Designing a minibinder against a Gracilibacillus MarR family regulator

The target, a DNA-binding transcriptional regulator (possibly one domain of it): MEQHSFFENFIAFTASVHRVTHELTIDCIPDNITPVQYSIMELIAVSDPLTLSQISDCLRISLPNASREVRKLNEKKLLKKTGDLNDRRKQYIQLSQQGEKIMSGIFECIKERLQKRLNGISEEELKQGERAMSVLMDNVFAEDN

The starting 72-residue binder: MEMTEKERRKRLLRRLYRLYRRFYRRYREAVRRGDEERAVRYYYYFTAVKGLMFLLAILWGMMREFFRLFFQ

Structure prediction before any mutation:
């Protein structure tokens, strides 16, 4: 019998992070922002400025669909576009100041929901989690690997 | 030892951010090569690391540190 491996546990852990993050997030998104639009804003919020092609590839949506949703977000003044000095057809997309404000409000909403979910978890249990993460960073994810 | 709990947590967030960047670079490389399976894998990984960092930052009251890493 093959032992339950660390790798299988890591994959299961990443799946749990995705599930919980989704559960905490779904009701925090403003009604005037569609799920695709939120995905675009979230991607840009944590990335360097991106082209439409990169957004399309990342989210696995068609280029016309990505273009349409970016246009709608830009009309709402939640994004801004900058041109590439070397290629006028390239436009880089990033959050506007208002887009950053919207994302900050969503994150505050998620924080409140997470705090409620953690009600009843002891400080000792949280410290155990911190220690486990440090062990992983020191050994499994050491920078020279 | 002189390192505080907050300093240890700050260090962990920075280390996780570097892991996020490593997975993000691997994702971009996979997309460039047309390697769809690797692109999906590393997209899943870097978004999971970001999600974990976000949850930890909320728990620890370190959203300023999180914003500095992800929002300029």
């Amino acid at each position: 019998m093959e032992q339950h491996s660390f790798f299988e546990n890591f994959i299961a852990f990443t799946a749990s992070v995705h599930r919980v993050t989704h559960e905490l997030t779904i009701d925090c998104i403003p009604d005037n922002i569609t799920p695709v639009q939120y995905s675009i804003m979230e991607l840009i919020a944590v990335s360097d400025p991106l082209t439409l092609s990169q957004i399309s590839d990342c989210l696995r949506i068609s280029l016309p669909n990505a273009s349409r949703e970016v246009r709608k977000l830009n009309e709402k003044k939640l994004l801004k576009k900058t041109g590439d000095l070397n290629d006028r057809r390239k436009q880089y997309i990033q959050l506007s100041q208002q887009g950053e404000k919207i994302m900050s409000g969503i994150f505050e909403c998620i924080k409140e929901r997470l705090q409620k979910r953690l009600n009843g978890i002891s400080e000792e249990e949280l410290k155990q989690g911190e220690r486990a993460m440090s062990v992983l960073m020191d050994n499994v994810f050491a920078e020279d690997n | 030892m002189e390192m505080t709990e907050k300093e240890r947590r700050k260090r962990l967030l920075r280390r996780l951010y570097r892991l996020y960047r490593r997975f993000y670079r691997r994702y971009r490389e996979a997309v460039r090569r047309g390697d769809e399976e690797r692109a999906v894998r590393y997209y899943y990984y870097f978004t999971a690391v970001k999600g974990l960092m976000f949850l930890l930052a909320i728990l620890w009251g370190m959203m300023r540190e999180f914003f500095r890493l992800f929002f300029q």

The site is mostly helical. Binder helix 1 follows the target from E130 to E143, where acidic residues surround the hydrophobic M133, M137 and F141. Helix 2 runs from target T14 and H18 toward F107, I110 and L114, and helix 3 reaches target V46. All structures and binding outcomes here are computer predictions, not measurements. Each round applies its mutations to the running best binder.

Round 1 tries Y24F and L55F, and predicted affinity is lower. On helix 2, L55 originally rests against target L114, while binder Y24 has no stable partner. The model cannot place the mutant reliably, so crowding by the larger ring at 55 is only a guess.

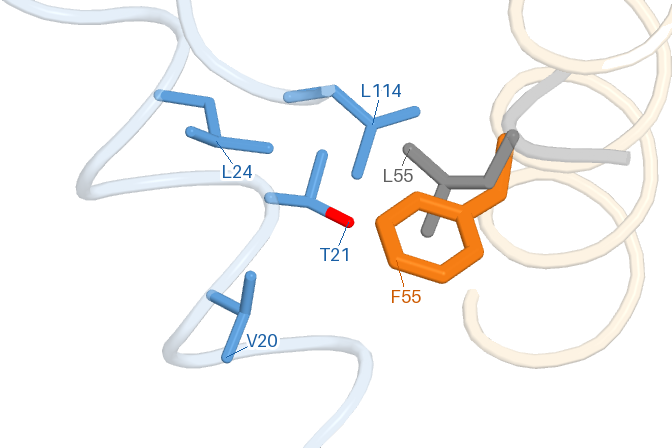
L55F near target T21, L24 and L114, with the old side chain gray, the new one orange and target residues blue. Dashes in these pictures mark polar contacts in a single prediction; the description keeps to bonds found in a majority of the models.

Round 2 pairs G51D with F71Y and scores above the start, becoming the running best. On helix 2, aspartate adds a hydrogen bond to target H18 and packs against T21, which glycine only grazes. In the binder's tail, Y71 meets target L43 and C58, whereas phenylalanine meets A45. Giving the histidine a polar partner plausibly helps, though either mutation could be responsible.

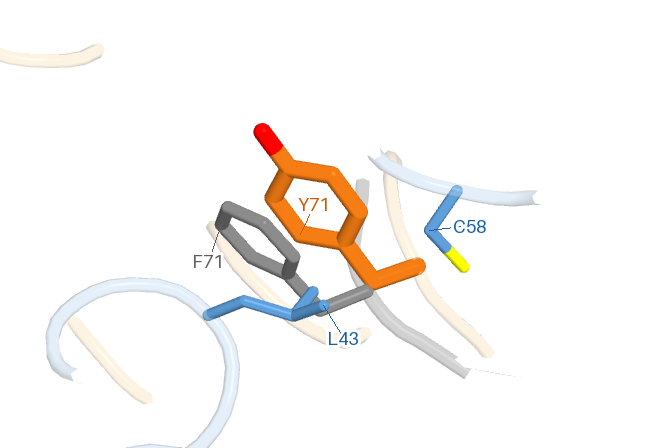
F71Y beside target L43 and C58, with the old binder laid onto the new pose.

With L12F, T47V and F67G, round 3 is predicted to bind far more tightly, and all three are kept. On helix 1, F12 spans target E130, M133 and M137, where leucine had no lasting contact, and flexible methionines generally accommodate rings well. V47 adds packing against target H18. G67 gives up most of phenylalanine's contact with target L43 and V46, but binder Y71 now reaches V46, perhaps using the vacated space. The credit is shared.

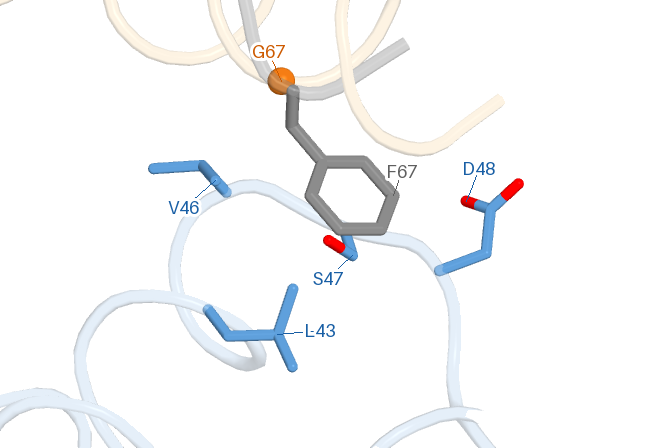
F67G beside target L43, V46, S47 and D48.

Round 4 brings L16Q, F54I and M63A, and scores far below the running best. Q16 puts a polar amide against target M137, I54 trades target I110 for V46, and A63 keeps target F107 but loses V46. Binder Y71 also slips off target L43 and V46. Thinner hydrophobic packing is a likely cause.

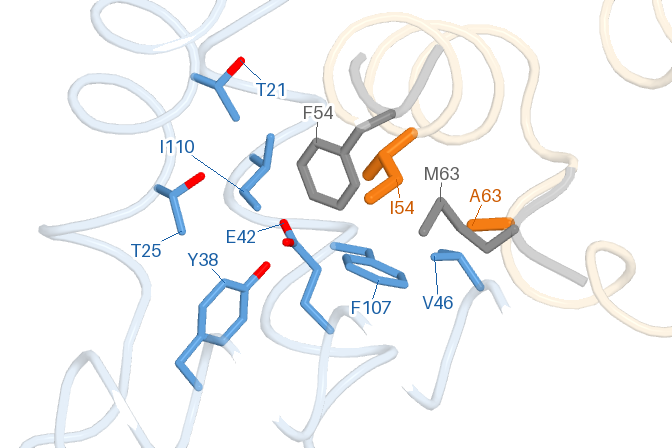
F54I and M63A among target E42, V46, F107 and I110.

Y44T, A48G, M53A and F54W give higher predicted affinity in round 5, and this set carries forward. All lie on helix 2. Where tyrosine only brushes target T14, the compact T44 fits against I11, T14 and A15 and makes a backbone hydrogen bond to T14. G48 loosens contact with target T14 and V17, and position 53 stays unengaged. W54 retains target E42 and exchanges I110 for V46 and F107. Smaller residues may let the helix settle while the broad indole fills a roomier spot.

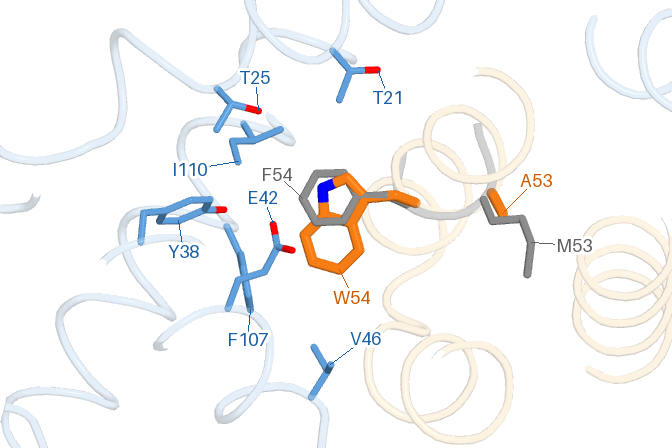
F54W and M53A with target E42, V46, F107 and I110.

Round 6, R9K with L19Y, is predicted to bind much more weakly. K9 loses arginine's salt bridge to target E123. Y19 gains hydrogen bonds to target D138 but drops leucine's contact with F141. Hydrogen bonds that compete with water may be poor payment for lost nonpolar packing.

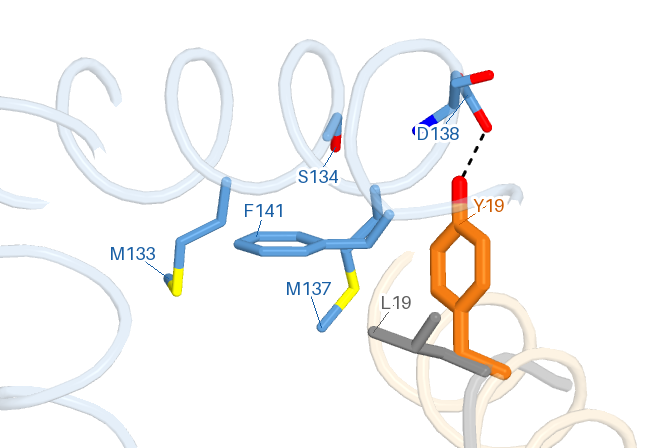
L19Y near target M137, D138 and F141.

In round 7, T44Q, L59T and G67I send predicted affinity sharply lower. They replace the close-fitting T44, shorten a leucine that reaches target L114 and L118, and add bulk beside target V46. No dependable pose emerges, so the contacts cannot say which matters.

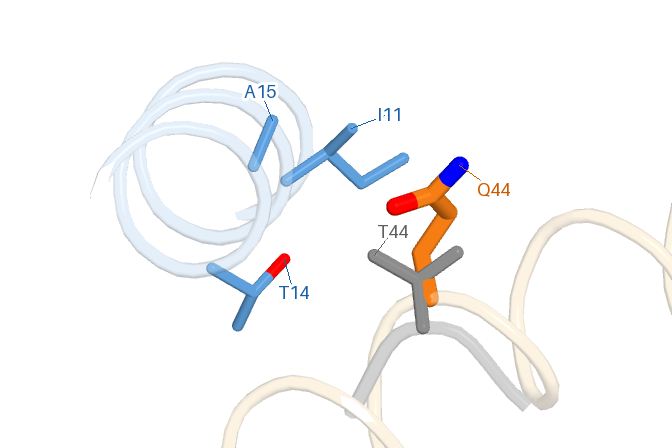
T44Q beside target I11, T14 and A15.

Round 8 combines R9H, R15H and G48S and scores far below the running best. Histidine is shorter than arginine and mostly neutral, and the salt bridges to target E123 and D138 disappear, along with the hydrogen bond to S134. S48 adds a hydrogen bond to the backbone of target T14, which apparently cannot compensate.

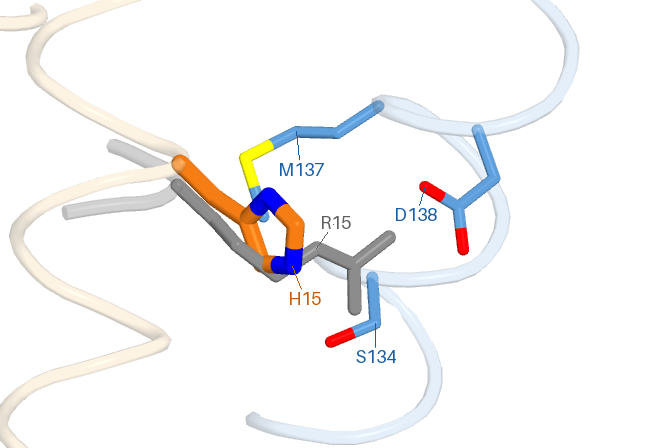
R15H with target S134, M137 and D138.

F23M and G67W follow in round 9, with much weaker predicted binding. M23 holds target F141 but loses F10. W67 gains contact with target V46 and S47 while binder Y71 loses V46, suggesting that the two rings compete for space.

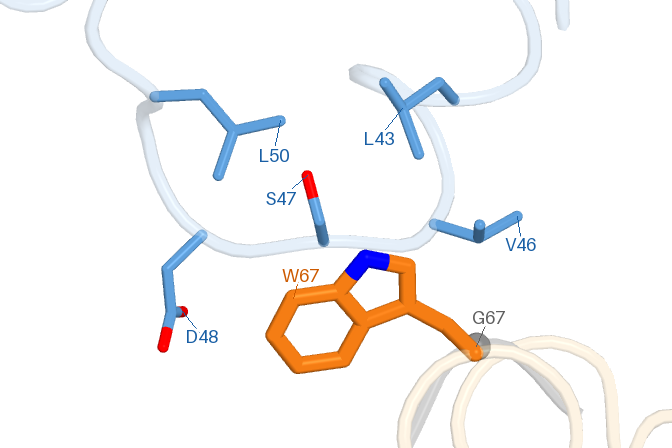
G67W near target L43, V46 and S47.

Round 10 makes L19V, Y24H and Y45F, and predicted affinity is lower. V19 preserves the contacts with target M137 and F141. However, H24 loses the hydrogen bond to target R60, and F45 has no hydroxyl for the backbone of target F7. These tyrosines may supply useful polar contacts as well as bulk.

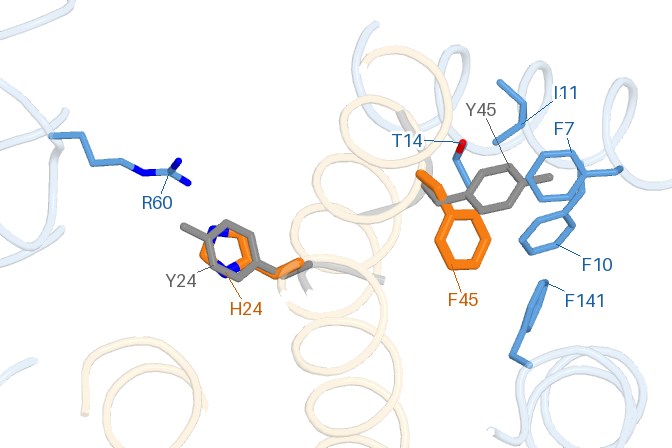
Y45F and Y24H with target F7, F10, R60 and F141.

Round 11 introduces R9N, Y45F, W54F and G67Y, scoring far below the running best. The salt bridge to target E123 and the hydrogen bond to F7 both go. F54 shifts to target T21 and I110, while Y67 takes up E42, L43 and V46. Those new contacts do not rescue the combination.

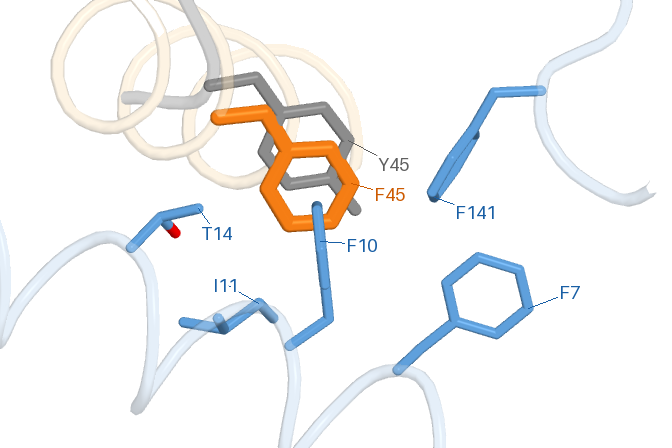
Y45F among target F7, F10, I11, T14 and F141.

For T44Y, D51R, I58L and Y71F in round 12, predicted binding is far weaker. R51 forms a salt bridge with target E42 but abandons H18. Y44 loses packing against target T14, F71 loses target C58, and L58 keeps its partners and adds target F107. The loss is consistent with the aspartate and histidine pairing being valuable, without isolating it.

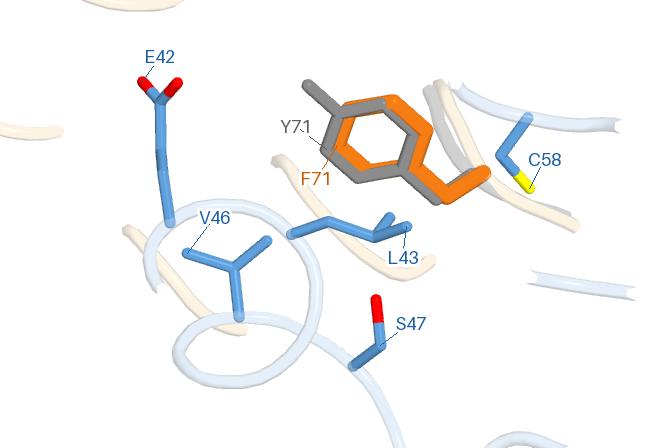
Y71F near target L43, V46 and C58.

Round 13 tests Y20K, F23Y and G48N, and predicted affinity is much lower. Position 20 has no regular partner either way. Y23 loses target F10 and F141, perhaps because its hydroxyl suits that aromatic patch poorly. N48 adds packing and hydrogen bonds to the backbone of target T14 and H18, so a residue can gain contacts while the design declines.

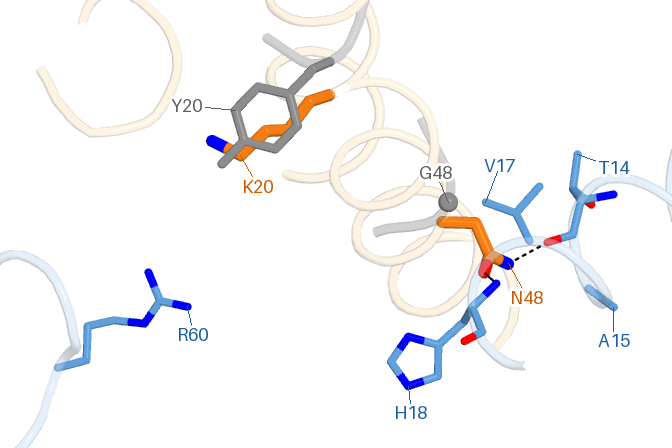
G48N and Y20K with target T14, A15, V17, H18 and R60.

R22L, T44I, V47I and W54Y score about level with the running best in round 14 and are not adopted. Both isoleucines preserve the existing packing. L22 touches target F141 but loses the salt bridge to E143, while Y54 trades target V46 and F107 for T21 and hydrogen bonds to Y38 and E42. These positions may be tolerant, or gains may cancel losses.

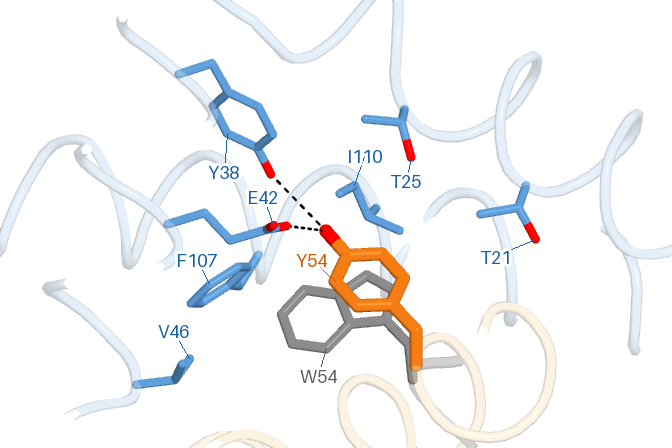
W54Y among target T21, Y38, E42, V46 and F107.

Round 15, with F12L, T44R and L52F, is predicted to bind more weakly. L12 lets go of target E130, M133 and M137, mirroring round 3. R44 keeps the backbone hydrogen bond to target T14 but none of threonine's packing. F52 still meets target M133, making the first two mutations the likelier causes.

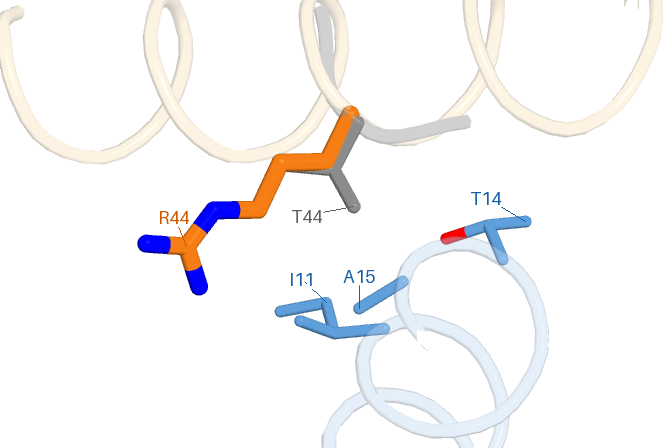
T44R beside target I11, T14 and A15.

Round 16 applies L16Y, R26E, M63E and R64Q, and scores far below the running best. Y16 packs against target M137, but E63 loses target V46 and puts a charge against F107. Q64 loses the salt bridge to target D48, and E26 loses a faint contact with target F141 and A142. Added negative charge probably suits this acidic site poorly.

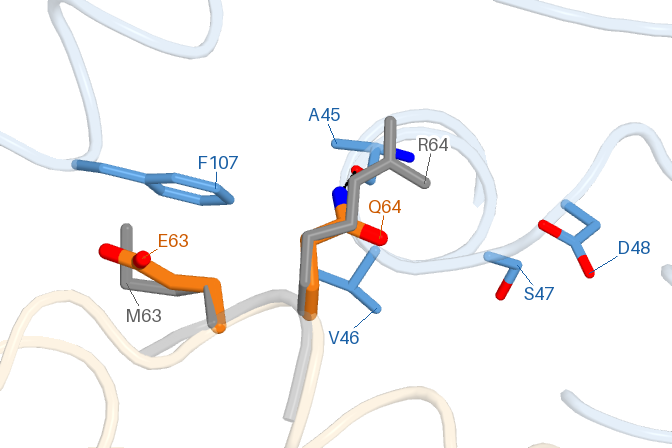
R64Q and M63E with target V46, S47, D48 and F107.

In round 17, R8N, F23Y, Y45F and L52H leave predicted affinity far lower. N8 loses the salt bridge to target E130, Y23 loses target F10, and F45 again lacks the bond to target F7. H52 sets a polar ring against target M133. Several losses may be adding up.

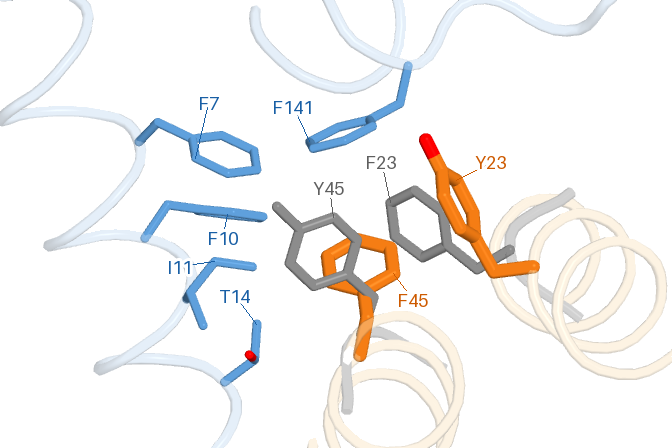
Y45F and F23Y near target F7, F10 and F141.

Round 18 pairs F23G with R64Q and scores below the running best. Glycine removes the ring bridging target F10 and F141. Q64 moves its hydrogen bond from the backbone of target S47 to that of A45 and forfeits the D48 salt bridge. Either could explain the decline.

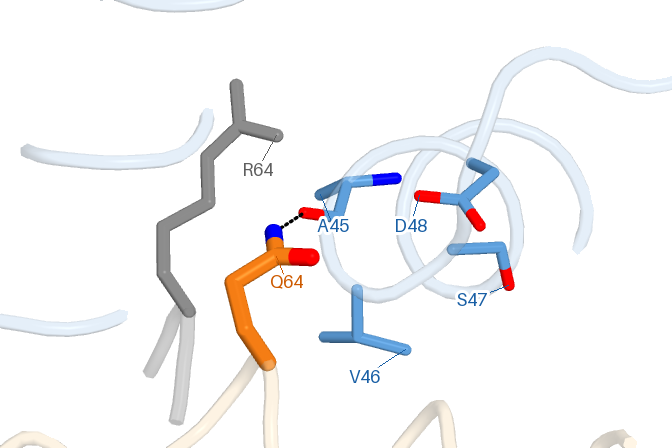
R64Q beside target A45, V46, S47 and D48.

The best design overall comes from round 5 and carries L12F, Y44T, T47V, A48G, G51D, M53A, F54W, F67G and F71Y. Its interface is modelled with confidence, and it is predicted to bind far more tightly than the start.

Its sequence: MEMTEKERRKRFLRRLYRLYRRFYRRYREAVRRGDEERAVRYYTYFVGVKDLAWLLAILWGMMREFGRLFYQ

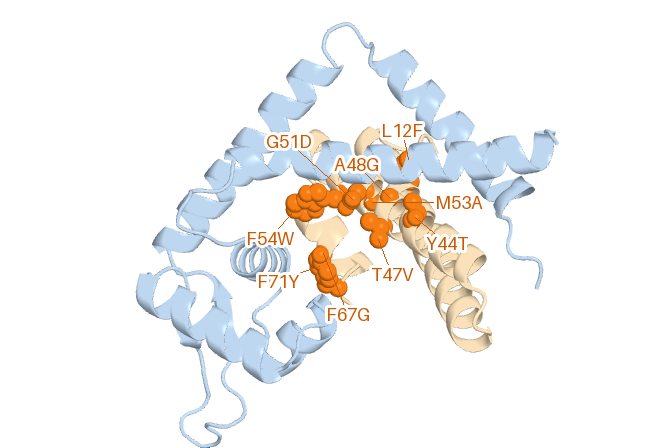
The final complex, with the target pale blue, the binder pale orange and side chains that differ from the start as orange spheres.

Because mutations always come in groups, preferences at single positions are inferences. On binder helix 1, the predictions favor hydrophobic F12, L19 and F23 over target M133, M137, F141 and F10, flanked by arginines at 8, 9 and 15 that reach target carboxylates. On helix 2, they favor a compact branched residue at 44, tyrosine at 45 for the target F7 backbone, glycine at 48, and a branched hydrophobe at 47 with aspartate at 51 around target H18. A large aromatic at 54 and aliphatic residues at 55, 58 and 59 continue that face.

Toward the binder's C terminus, the predictions favor M63 against target V46 and F107, R64 for target D48, and glycine at 67, apparently leaving room for binder Y71. They argue against adding bulk at 48 or 67, putting polar groups into the hydrophobic contacts, and stripping positive charge from the edges of the interface.